The starting design was a 79-residue minibinder that wrapped around bacterial chloramphenicol acetyltransferase, pairing three short strands with the target's backbone and laying its last helix across a sheet.

Target sequence: MKLYPAMLYYLATIVNHHPEFRTAINQAGELGIYDEMIPSYTIFHEDTETFSDLWTEYVPNIEEFSRAYENDIQLYGSNHGMIGKPDVPENVFTVSMIPWSTFESFNLNLQKGYSYLIPIFTLGKYYEEDGRIVLPLAVQVHHAVCDGFHICRFVNELQELINS

Starting binder sequence: QASIRPLSEELRKRVESFGSSDELSLAPFIRYDAKEAKKFGLDDPNNDDYGFSKGKVSLERFAEYLQKIVQWKAKMQAQ

The predicted pose of the binder on its target:
Amino acid sequence: MKLYPAMLYYLATIVNHHPEFRTAINQAGELGIYDEMIPSYTIFHEDTETFSDLWTEYVPNIEEFSRAYENDIQLYGSNHGMIGKPDVPENVFTVSMIPWSTFESFNLNLQKGYSYLIPIFTLGKYYEEDGRIVLPLAVQVHHAVCDGFHICRFVNELQELINS
Amino acid sequence: QASIRPLSEELRKRVESFGSSDELSLAPFIRYDAKEAKKFGLDDPNNDDYGFSKGKVSLERFAEYLQKIVQWKAKMQAQ
């Protein structure tokens, strides 16, 4: 099983278990909690050294999700431009991966005046440390809906899913 | 159309009292012991995790892209 679709599944599974990660302002300007979130994830085009975002419907089965991911890669993975798969749902959260670079911290500066409450996940380059493989995971949230307790609980649940 | 449920009035007022710049970031590490590493091929030096092994784009250029796509999603959602 490849790392990226597994991580997309695990992240989406926990996001969909906890309403604090699904609090948002919808297209109608309504502040509320989405019943379900869909992962929208970054892919890299080696030939142009550019990025695109795809999205894959969430299903609560890792093998089914992984197959849907591979199907979306086959259909849309060669599309260049920022939006690789059309008709992006409003209920997406963002996952990205930069596997050739590691980091100790990673922040995005969003333009002022935007109240973006949805979490942003970034995977870094994994490496060996003390006989284990470690993967950096940056989690950026809005403090109005999440605090350090929510992030730590999320990470602990993610670690448990990976170890199961 | 995505189904969204309203917040209670108390939660709505709490959320509205925060500024747009009140982001929180942490960068924890996820660990893979030998079993998990083998399951995902992380112990294989030839692992090509969806072509990412060939990318040489700077972290700054990646962050610029990520900022653009997240801001696009924010505008799409908050029309």

The binder's second and third strands ran along target L135 to V141 and on to I133, while its last helix covered target F51, S96, F106 and Y116. All structures and mutation effects described here were inferred from computational predictions, not measured. Each variant was built on the incumbent, the best design up to that point.

## Variant 1: L24M

Carrying L24M, the binder was predicted to interact more weakly than the starting design, which remained the incumbent. In the second strand, L24 paired with the backbone of target V141 and rested against V141, D147 and I151. Methionine kept all but the I151 contact; its flexible, unbranched chain may have fitted less well.

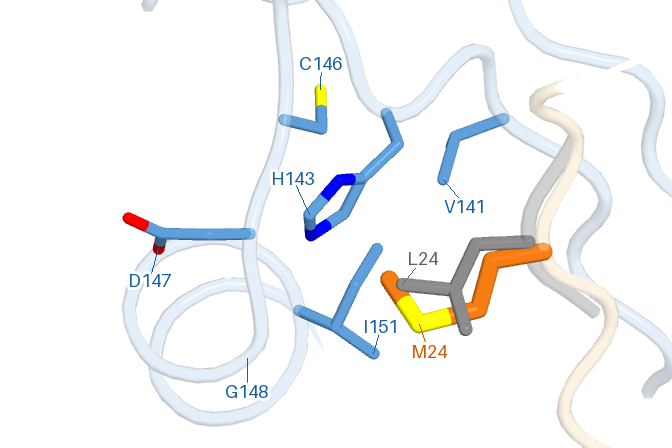
L24M near target V141, D147 and I151, with the old side chain gray, the new one orange and target residues blue. Throughout, dashed lines are the polar contacts of just the one model drawn; the discussion ignores those that don't recur across predictions.

## Variant 2: Y50P

Applied to the incumbent, Y50P disfavored predicted binding and was dropped. This loop tyrosine had no consistent target partner, and proline only grazed target Y69 and P99. The contacts did not explain the result, though proline may have restricted the loop's shape.

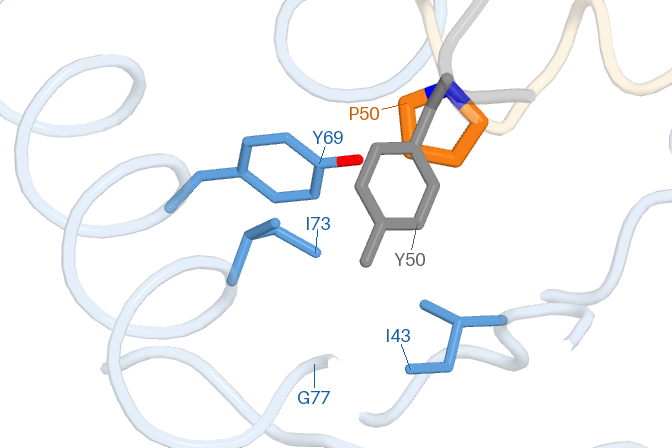
Y50P with target I43, Y69 and I73.

## Variant 3: L66P

L66P seemed unfavorable to modelled binding and was discarded. From the last helix, L66 lay against target S96, F106 and L108. Proline no longer reached F106 and, lacking an amide hydrogen, probably also disturbed the helix.

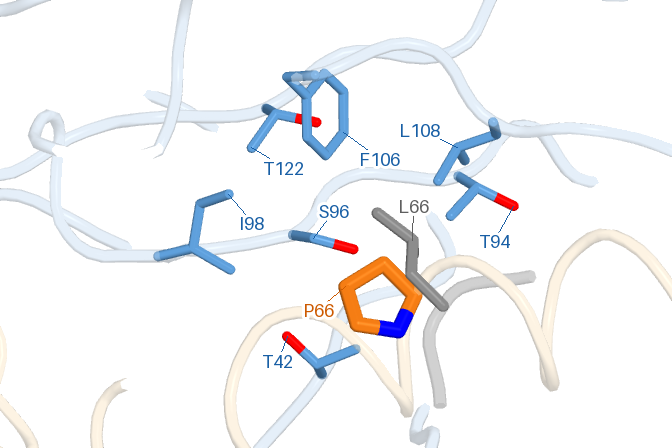
L66P beside target S96, F106 and L108.

## Variant 4: K73Q

With K73Q, the computed interaction was weaker, and the incumbent stood. K73, also in the last helix, hydrogen-bonded to target S40 and T94 and formed a salt bridge with D53. Glutamine kept both hydrogen bonds and added one to target Y116, which apparently could not replace the lost charge pairing.

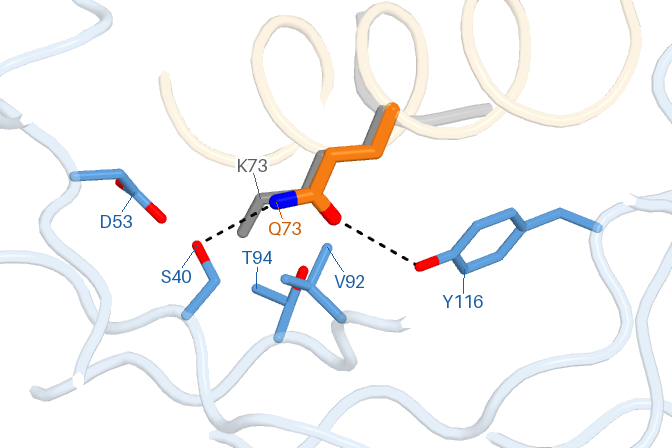
K73Q among target S40, D53, T94 and Y116.

## Variant 5: I30K+K54V

I30K+K54V strongly disfavored predicted binding and was rejected. In the third strand, I30 had nestled against target L137 and L158, while loop residue K54 formed a salt bridge with target E46. The variant could not be placed reliably, so its contacts were unknown. A charge in a hydrophobic site, the loss of the salt bridge, or both could have been responsible.

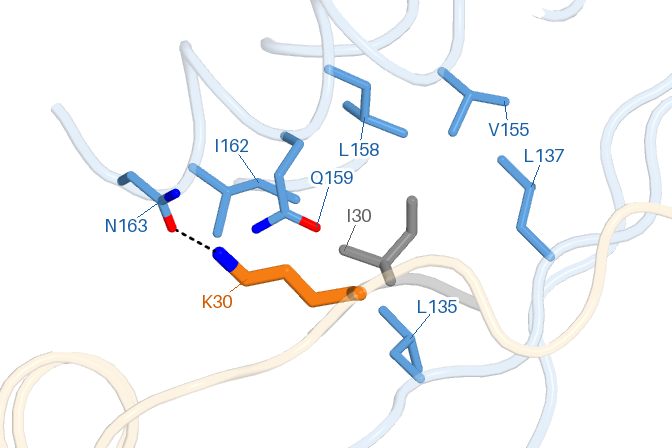
I30K near target L135, L137 and L158.

## Variant 6: A2M+R14V

In the prediction, A2M+R14V appeared unfavorable to binding, and neither mutation was kept. The small A2 had fitted against target Y34, E90 and N91, whereas methionine found no stable contact, perhaps for lack of room. Position 14, in the first helix, only brushed the target with either side chain. The two effects could not be separated.

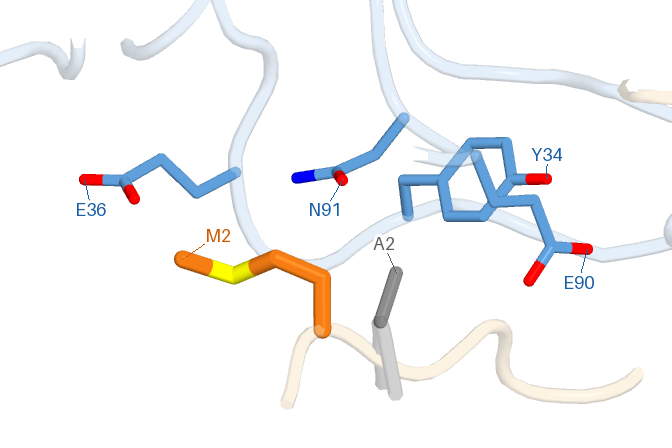
A2M beside target Y34, E90 and N91.

## Variant 7: K73D

Carrying K73D, the binder had a far weaker predicted interaction, and lysine was retained. No reliable bound arrangement emerged. Aspartate would put a short, negative side chain near target D53, and the decline from lysine through glutamine to aspartate suggested a preference for positive charge.

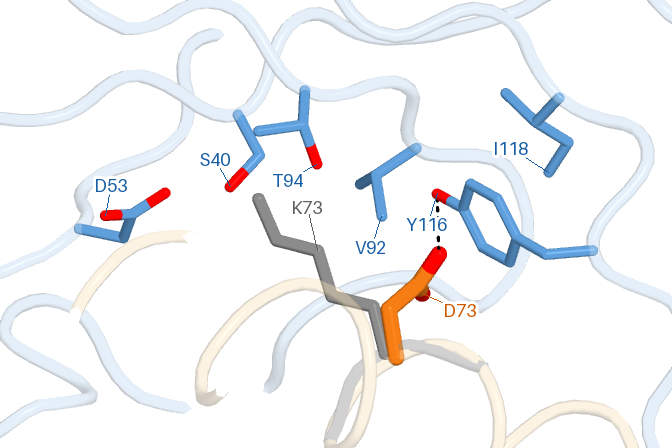
K73D with target S40, D53 and T94.

## Variant 8: I30L

Applied to the incumbent, I30L favored predicted binding and was carried forward. Leucine preserved the backbone pairing with target L135 and the packing against L137 and L158, and added packing against L135 and Q159. Nearby, the backbone of binder R31 and D33 gained hydrogen bonds to target N163. Moving the side-chain branch outward probably seated this strand better.

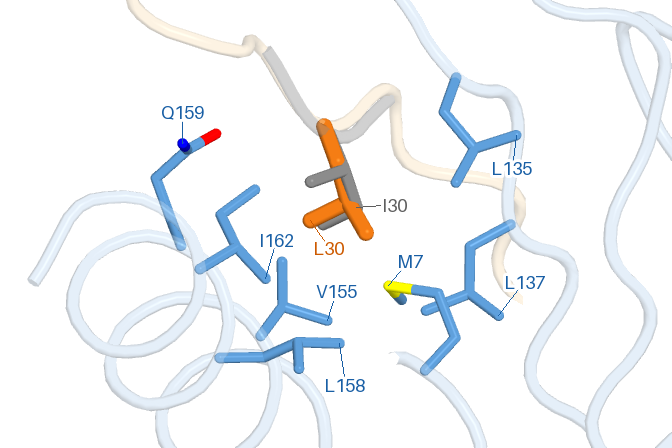
I30L among target L135, L137, L158 and Q159.

## Variant 9: L30W+R31D

L30W+R31D seemed highly unfavorable to modelled binding, so the I30L design remained the incumbent. Tryptophan reached target F154, V155 and I162, but both it and binder Y32 lost packing against target L135. At binder position 31, aspartate traded a salt bridge with target E129 for one with R132, and the bond to N163 disappeared. The bulky ring may have displaced the strand, although neither mutation was tested alone.

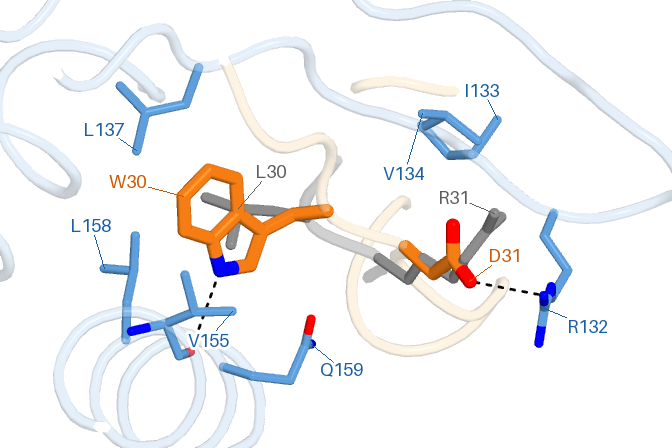
L30W+R31D near target R132, L137, V155 and L158.

## Variant 10: L42F

With L42F, the predicted interaction was much weaker than the incumbent's, and leucine stayed. Both side chains touched target L3, Y126 and I133 from the same loop. However, binder Y50 and F52 lost contact with target Y126, and F52 also with K125, suggesting that the larger ring crowded out its neighbors.

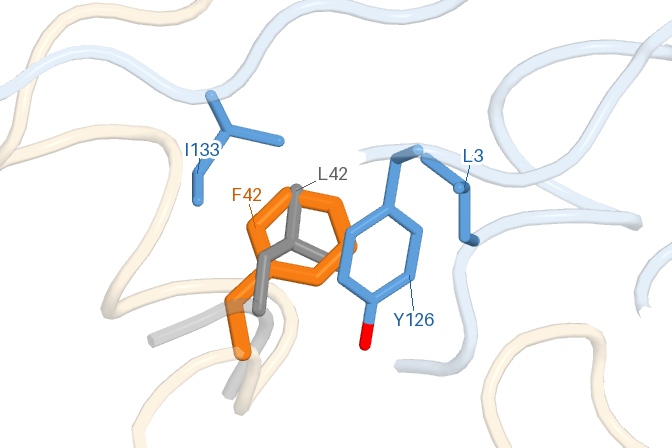
L42F beside target L3, Y126 and I133.

## Variant 11: E23Y+S25N

E23Y+S25N favored computed binding and joined I30L in the incumbent. In the second strand, E23 had leaned on target Q140, and tyrosine extended this contact to H142. N25 kept serine's hydrogen bond to target N107 and also met Q140. Fuller coverage of this polar surface plausibly helped, though the gain could be assigned only to the pair.

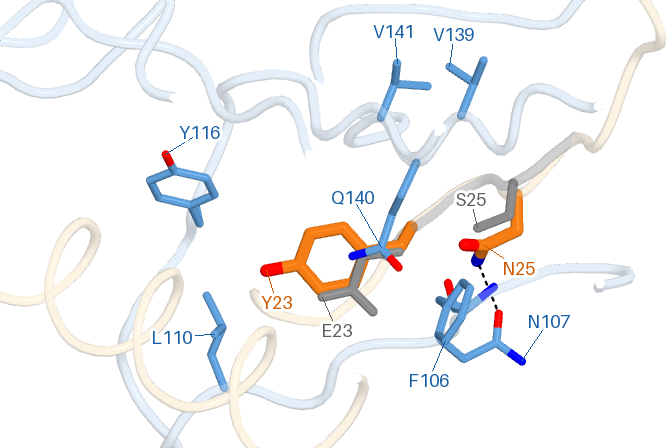
E23Y+S25N with target N107, L110 and Q140.

## Variant 12: Y32F+Y50Q

Y32F+Y50Q appeared inconsequential for predicted binding and was not adopted. In the third strand, F32 reproduced tyrosine's contacts with target L3, I133, L135 and I162, suggesting that the ring mattered more than the hydroxyl. Binder Y50, by now against target L3 and Y126, gave way to a glutamine touching Y4 and M97. Offsetting effects remained possible.

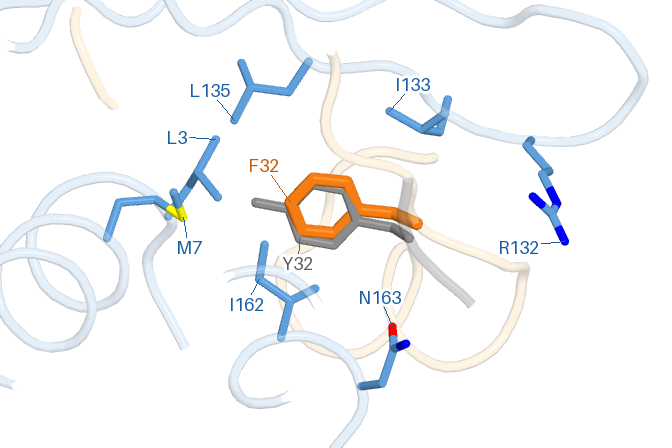
Y32F among target L3, I133, L135 and I162.

## Variant 13: Q67E

Carrying Q67E, the binder formed a stronger predicted interaction and became the incumbent. In the last helix, glutamate retained glutamine's contact with target N109, including a hydrogen bond to its backbone, and also lay against L108. A carboxylate may have accepted that bond more readily, although new contacts elsewhere, such as binder S20 with target G113, could have contributed.

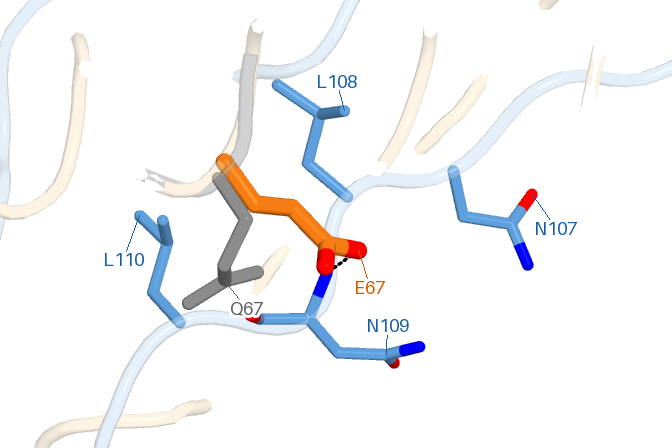
Q67E beside target L108 and N109.

## Variant 14: L24I

Applied to the incumbent, L24I was computed to be binding-neutral, so leucine remained. Isoleucine kept the backbone pairing with target V141 and the packing against V141, H143 and D147. It also reached I151 without evident benefit, hinting that methionine's earlier cost involved more than losing that contact.

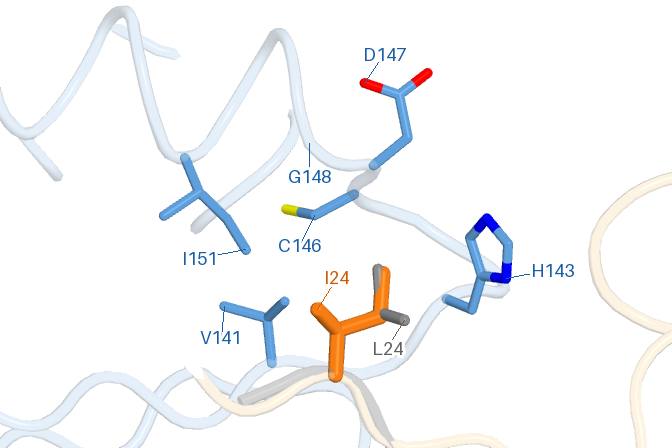
L24I near target V141, H143, D147 and I151.

## Variant 15: S20Y

S20Y seemed unfavorable to predicted binding and was set aside. The loop serine had hydrogen-bonded to the backbone of target G113. Tyrosine gained contact with target Y114 but gave up that bond, which was probably better suited to a short side chain.

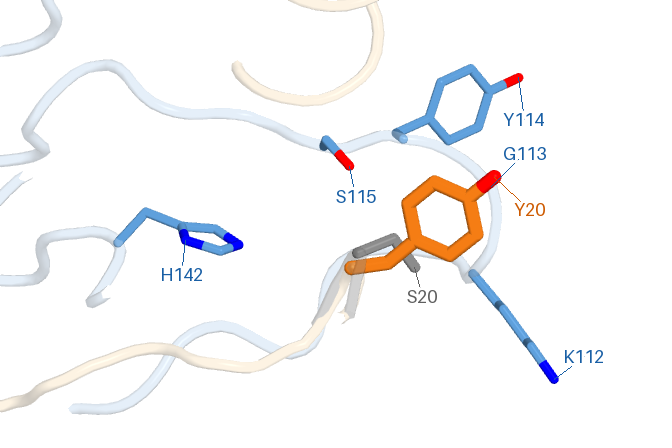
S20Y with target G113, Y114, S115 and H142.

## The final design

The best design overall combined E23Y+S25N+I30L+Q67E. It was predicted to bind far better than the starting design, with a confidently modelled interface.

Final binder sequence: QASIRPLSEELRKRVESFGSSDYLNLAPFLRYDAKEAKKFGLDDPNNDDYGFSKGKVSLERFAEYLEKIVQWKAKMQAQ

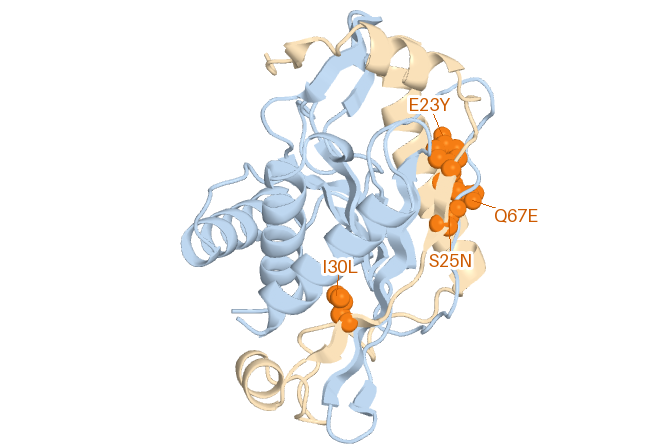
The final complex, with the target pale blue, the binder pale orange and side chains that differ from the start as orange spheres.

The predictions favored a binder that paired its strands with the target's backbone and filled the adjoining sites with moderately sized hydrophobic side chains: leucine at 30 and 42, and leucine or isoleucine at 24. Tyrosine or phenylalanine appeared to serve at 32, and Y23 together with N25 suited the surface around target Q140. In the last helix, the preferred residues were leucine at 66 against target F106, glutamate at 67 by the backbone of target N109, and lysine at 73 opposite target D53.

The predictions disfavored proline at binder positions 50 and 66, methionine at 24, aromatic bulk at 20 and 42, and removal or especially reversal of the charge at 73. Lysine or tryptophan at 30 and methionine at 2 also looked best avoided, though each was seen only alongside another mutation.